# A minibinder against the pyrimidine 5'-nucleotidase YjjG

The target was YjjG from Anaerostipes: MAILFDVDDTLYDVSIPFCSACDKVFKEKYSIPSIDLFLAGRIHDIPVVDRIRKAFSKFGIQITESEVMEFHEVYRGEQTKITLTEGMKNVLEFCRQEGIFTGIITNGFSRAQWNKVKSLHLEEWIPRSHIIVSGDEGVRKPDPGIFKLAEQRFGLDMKDTWFIGDTYATDICGAIAAGWKSIWLNRRQDILPDGKTSPDYTVSDEEGLLNILLSK

The starting design was a minibinder of 66 residues: GVDFSAAFEEIPKLEVEDMDDAEEAYDRYLKKHGVDNFKSPEAKKKSFRRFFRFFLREYGRRNGLN

The two are predicted to dock like this:
């Protein structure tokens, strides 16, 4: 049995650094709660600087380039403070105690994602050699090629390999296309699109995730 | 004049779309074009701010924000 994880919004709560940066940059200028900006700007596969611009646009506000630059600088600083959720610490500790192979497949720029690995102290549970960053490989989820790369690199049996991620369109679609098993950690209660293949399991939190892993 | 439009064409789409680190995109551009002659860290930061504004305008145009 092997289990590979996404990082963003799977191992840590992405809203925390985002909302902290919003509070520092925008709270005194605008009356929009930072969580509302986060939810309005929750758009996959675009840069955070466009997510914040789109979020404000939904409230009828066009923020300045200077404000976006300040937000980016503060957000980068807040990302150095990210921590694993307590539930994911429990999941990773369970995997370590059971001798389950663990790894990571994460989309993003090499430096940005390796900084998250460092900030989360992930190497305490998952060796650096088990971590695949799309920016290092030139291929990204949902392309099954990055999953097959992990499969070959680690000698995984696809029929006994699980991918756990929060994003259906990348994590779950990619795992299914690669022939892996999948658990959708659907924290944000996203709706499965019509006509799309269901993951093997869907859970809303780490307690649900751990219960599935305990049943194996 | 530095023409940053090449940064978008030379950076794979996947990396630009996942850009949480605009400084990493800028550093890749500098390396590709052999630019390393800044007078000071402050001069490099000023150059990065010009890159950042160009990036926002070009990416915003691609995503319908302008």

The site on the target included a loop and helix spanning D45 to K54, a helical face running from E65 to Q79, and a patch formed by F109 to A112 and R140. It mixed nonpolar side chains with polar groups and charges of both signs. All structures and outcomes here came from computed predictions of the interface, and no affinity was measured.

## Helix 3 and the target's helical face

The mutant F52→L was disfavored by the calculation relative to the starting design. It replaced an aromatic ring in the binder's third helix with a smaller, branched side chain. Neither design could be placed reliably on the target, so no contact explained the difference. F52 was retained.

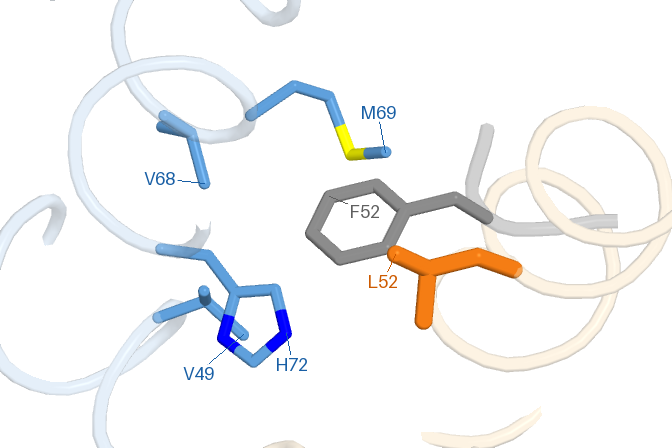
The binder swap F52→L, with the old side chain in gray, the new one in orange, and target residues V49, V68, M69 and H72 in blue. Each close-up shows one of several predicted models, with close polar atoms joined by dashes; the text goes by what most predictions agree on, which may be fewer bonds.

With D27→V/R49→K, predicted affinity increased greatly. The binder now took up a defined position, in which K49 on helix 3 formed a salt bridge with the target's E73. V27, on binder helix 2, made no consistent contact with the target, although removing a charge there might have affected the binder's own packing. Arginine can also pair with glutamate, so the bridge was no proof that lysine caused the gain. Both swaps were carried forward.

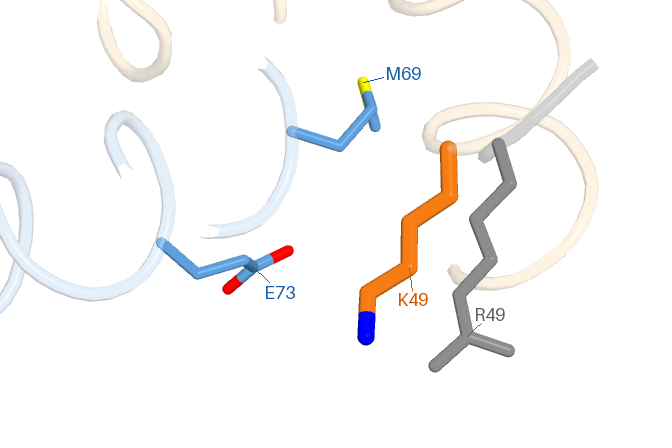
The binder swap R49→K, with target residues M69 and E73.

## The binder's loop and the start of helix 2

The mutant D18→K/F48→L was predicted to bind far worse than the best design so far. D18, in the loop before binder helix 2, had formed a hydrogen bond with target Q79, while F48 on helix 3 had only grazed target R76. The mutant had no dependable placement. Lysine cannot accept a hydrogen bond as aspartate does, which offered one explanation, but the loss of the ring could also have contributed.

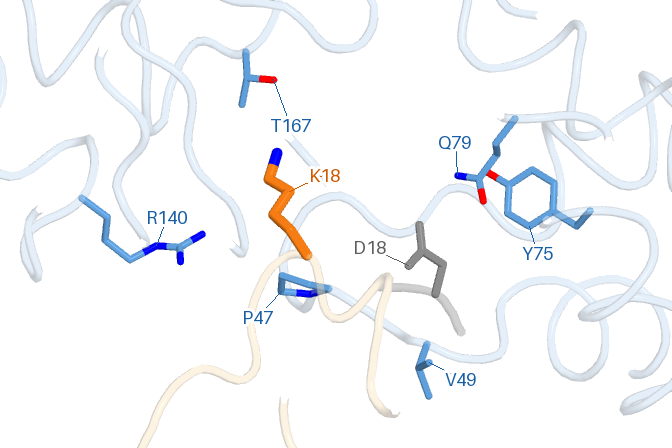
D18→K laid onto the earlier design's pose, with target residues including Y75, Q79 and R140.

Predicted affinity was also much lower for D18→R/L65→F, and the binding mode again became uncertain. Besides reversing the charge of the residue that had bonded to target Q79, this pair enlarged a leucine in the binder's tail that had rested against target K54. The two mutants together suggested that a positive charge suited position 18 poorly, though neither tested it alone.

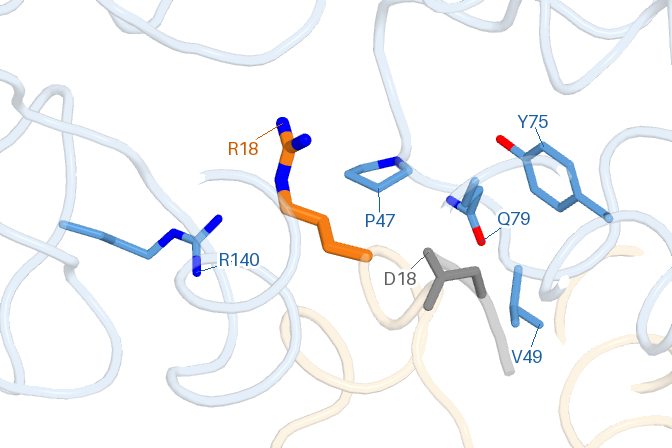
D18→R laid onto the earlier design's pose, with target residues including V49, Y75 and Q79.

The modelled interaction became much weaker with V16→W/G60→D. In the binder's loop, V16 had nestled against target V49 and F109, whereas tryptophan only brushed target D45 and I46. On binder helix 3, G60 had lightly touched target R53. Aspartate formed a salt bridge with that arginine but also lay near the like charge of target D50.

The whole binder shifted. Its I11 gained contact with target F109 and its F48 with target H72, while its M19 lost contact with target E73. Binder E24 gave up its packing and hydrogen bond with target S110 for a salt bridge with target R111. The new contacts apparently did not make up for the old fit, which the bulky indole may have disrupted.

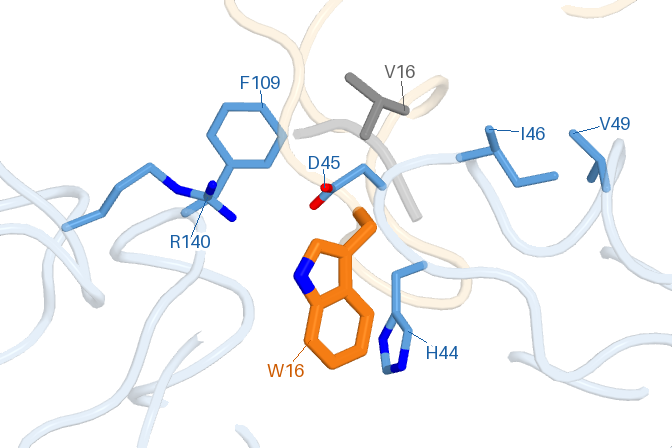
The binder swap V16→W, with target residues including D45, I46, V49 and F109.

D21→V/F52→L was strongly disfavored by the calculation. D21 on binder helix 2 had lain against target F109, and F52 against target M69 and H72, but the mutant could not be positioned with confidence. Phenylalanine offers a broad face to methionine and histidine that leucine cannot match. That reading agreed with the result for F52→L alone, while leaving the effect of valine unknown. Like the preceding three pairs, this one was dropped.

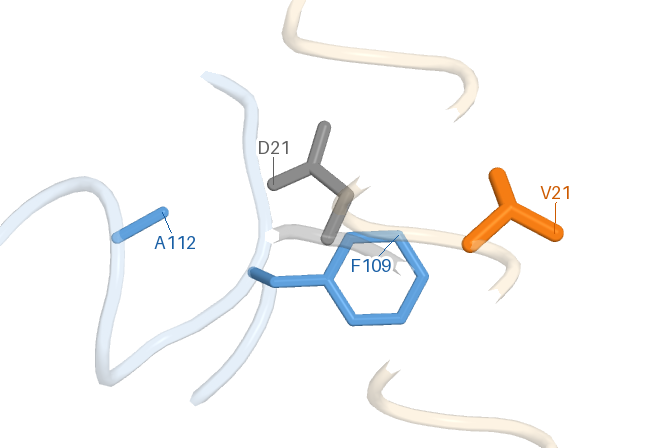
D21→V laid onto the earlier design's pose, with target residues F109 and A112.

## The loop's edge and the salt bridges

The single swap L14→Q increased predicted affinity. Leucine in the binder's loop had made only glancing contact with target I46 and P47, and glutamine had no persistent partner, so direct contacts did not explain the gain. A polar amide may simply have suited a position with little opportunity for burial. Q14 joined V27 and K49 in the best design so far.

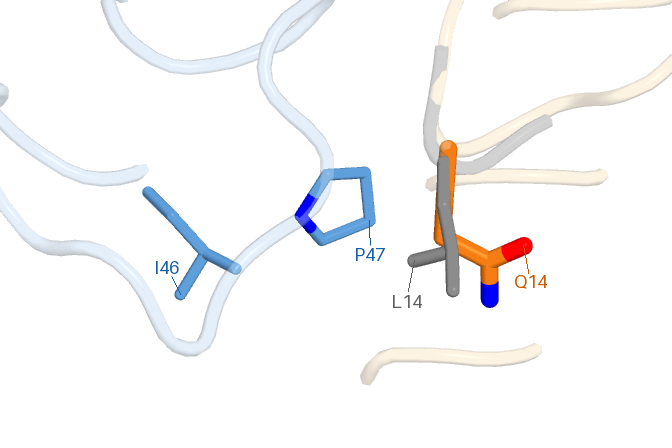
The binder swap L14→Q, with target residues I46 and P47.

With E15→D/K49→R, predicted affinity was essentially unchanged. The shorter acid in the binder's loop kept its contact with target F109 and its salt bridge with target R140, although it no longer packed against that arginine. Binder R49 paired with target E73 just as lysine had. Preserving the charges appeared to be enough, which also cautioned against crediting the earlier gain to lysine. E15 and K49 stayed.

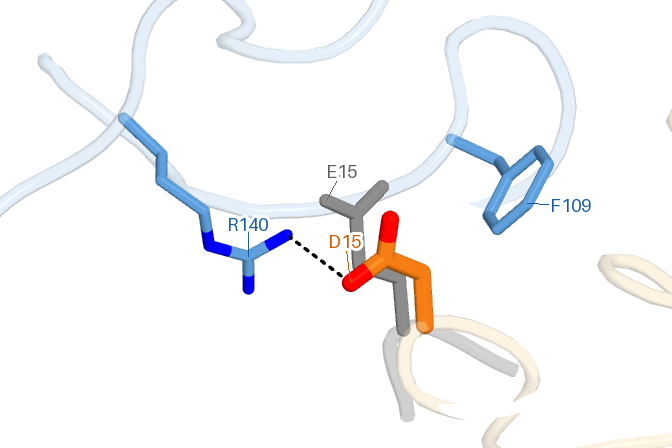
The binder swap E15→D, with target residues F109 and R140.

## The two binder helices and the neighboring loop

For L56→F/N63→H, both on binder helix 3, predicted affinity decreased sharply. L56 had sat against target V68, whereas N63 had no regular partner, and the mutant lacked a well-defined binding mode. A rigid ring may have crowded the space that leucine occupied, but an effect of the histidine could not be excluded.

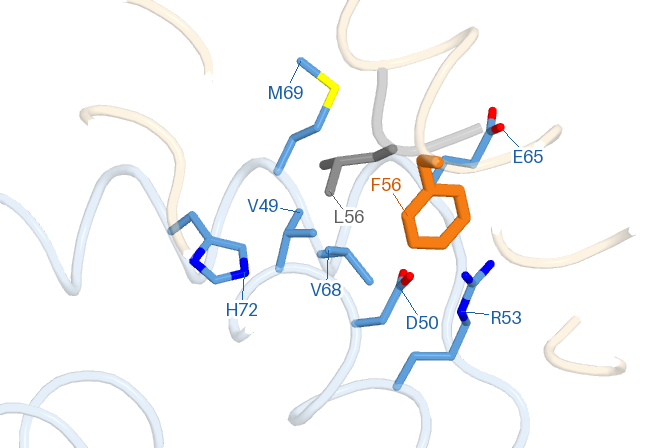
The binder swap L56→F, with target residues including R53, V68, M69 and H72.

The mutant E17→A/Y59→Q was predicted to bind much worse. E17 in the binder's loop had only skimmed target V48 and V49, as Y59 on helix 3 had skimmed target P47. Such slight contacts did not explain why the mutant could no longer be placed reliably.

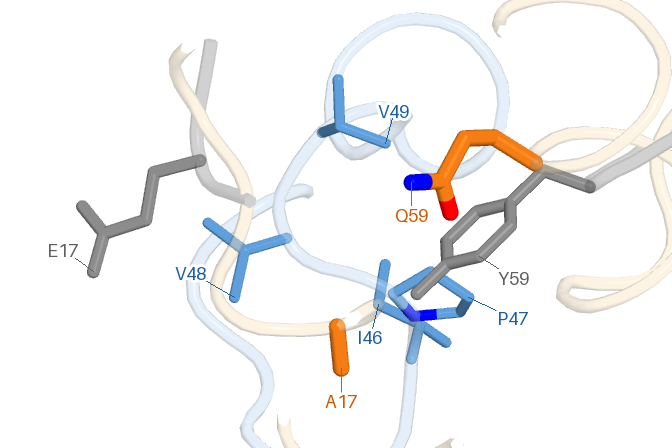
E17→A/Y59→Q laid onto the earlier design's pose, with target residues I46, P47, V48 and V49.

M19→F made the modelled interaction far weaker. Methionine at the start of binder helix 2 had lain across target H72, E73 and R76, and phenylalanine kept only H72 and R76. Nearby, binder V16 lost both its packing and its backbone hydrogen bond with target V49. The flexible methionine probably fitted this surface in a way that a ring could not without disturbing the loop.

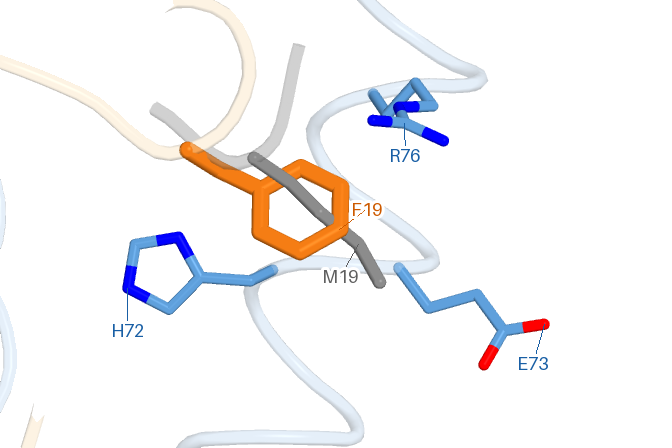
The binder swap M19→F, with target residues H72, E73 and R76.

The calculation heavily disfavored E24→M/L65→Y. E24 on binder helix 2 had packed against target F109, S110 and R111 and formed hydrogen bonds to the backbone of the latter two. A carboxylate is well suited to the exposed amides at the start of a helix, and methionine is a poor substitute. Tyrosine meanwhile replaced the leucine touching target K54. No reliable arrangement emerged, and either swap could have been responsible. The L14→Q mutant remained the best design so far.

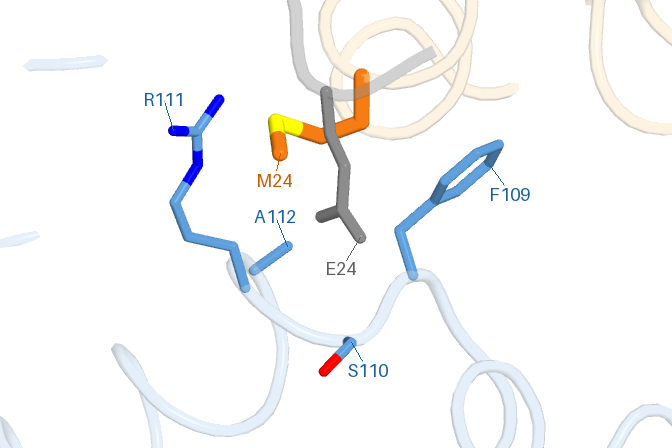
E24→M laid onto the earlier design's pose, with target residues F109, S110, R111 and A112.

## The target segment from P47 to D50

The mutant E17→S/Y59→Q was predicted to bind better. Binder S17 packed against target V48 and made a backbone-to-backbone hydrogen bond with target V49. In place of tyrosine's faint contact with target P47, Q59 lay against target D50 and formed a hydrogen bond with it. Along the same helix, binder N63 also gained a hydrogen bond to D50, and binder L56 reached target M69.

This mutant differed from E17→A/Y59→Q only by a hydroxyl group, so serine was clearly preferred to alanine alongside Q59. Because alanine has the same backbone groups, serine may have acted by shaping the loop. The gain over the best design so far could not be divided between the swaps, and both were carried forward.

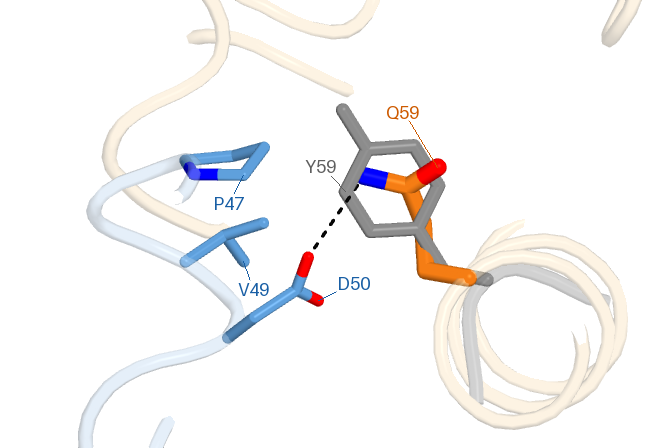
The binder swap Y59→Q, with target residues P47, V49 and D50.

Predicted affinity was far lower with Q14→H. In the updated design, Q14 of the binder's loop rested on target P47, while the histidine mutant had no trustworthy placement. Polarity alone thus seemed insufficient here, and glutamine's flexibility or shape may have mattered.

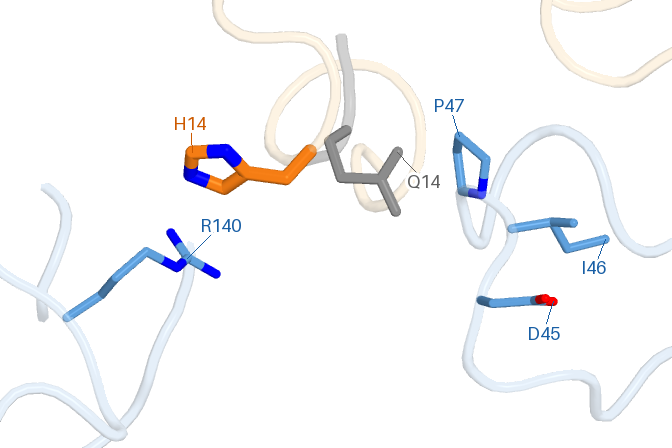
Q14→H laid onto the earlier design's pose, with target residues D45, I46, P47 and R140.

Q14→E/M19→F greatly decreased predicted affinity. Binder Q14 had touched target P47, and binder M19 had spanned target H72, E73 and R76, but the mutant's position was unresolved. M19→F had already been strongly disfavored alone, so the result said little about glutamate at position 14.

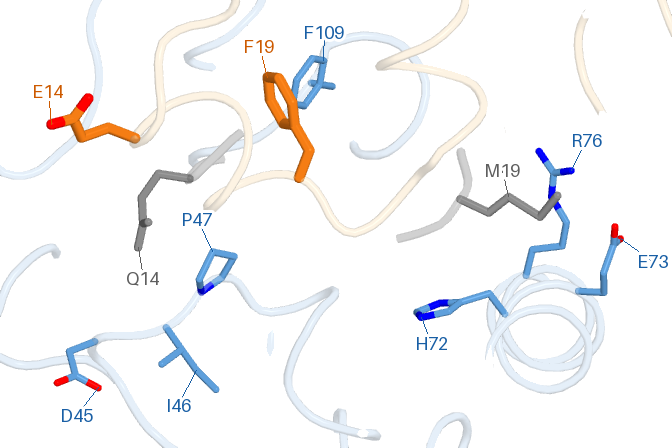
Q14→E/M19→F laid onto the earlier design's pose, with target residues including P47, H72, E73 and R76.

## The interface as a whole

The best design overall carried L14→Q/E17→S/D27→V/R49→K/Y59→Q. It had a confidently modelled interface and was predicted to bind far better than the start.

Its sequence was: GVDFSAAFEEIPKQEVSDMDDAEEAYVRYLKKHGVDNFKSPEAKKKSFKRFFRFFLREQGRRNGLN

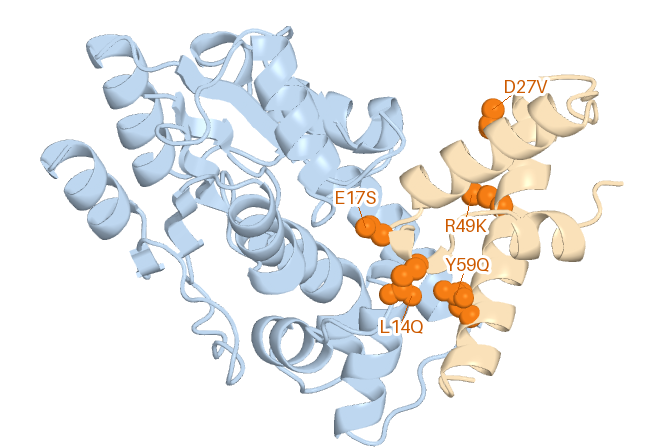
The final complex, with the target in pale blue, the binder in pale orange, and side chains that differ from the start as orange spheres.

The predictions favored a binder loop that met the backbone of target V49, with a compact nonpolar V16 and a small polar S17. Around these sat glutamine at 14, an acid at 15 for target R140, and aspartate at 18 for target Q79. On binder helix 2, they favored a flexible M19 against target H72, E73 and R76, with D21 beside target F109 and the E24 carboxylate at the backbone of target S110 and R111.

On binder helix 3, the favored arrangement placed aromatic F52 and aliphatic L56 against target M69 and H72, a positive charge at 49 opposite target E73, and the amides Q59 and N63 at target D50. Salt bridges also joined binder D20 and E23 to target R76, and binder R53 and R57 to target E65, although these positions were never varied.

The calculation disfavored histidine at 14, phenylalanine at 19 and leucine at 52 as single swaps. Less certainly, because they came in pairs, it argued against a positive charge at 18, loss of the acids at 21 or 24, and aromatic rings at 16, 56 or 65. Overall, the predictions favored matched polar groups around closely fitted nonpolar side chains over added bulk.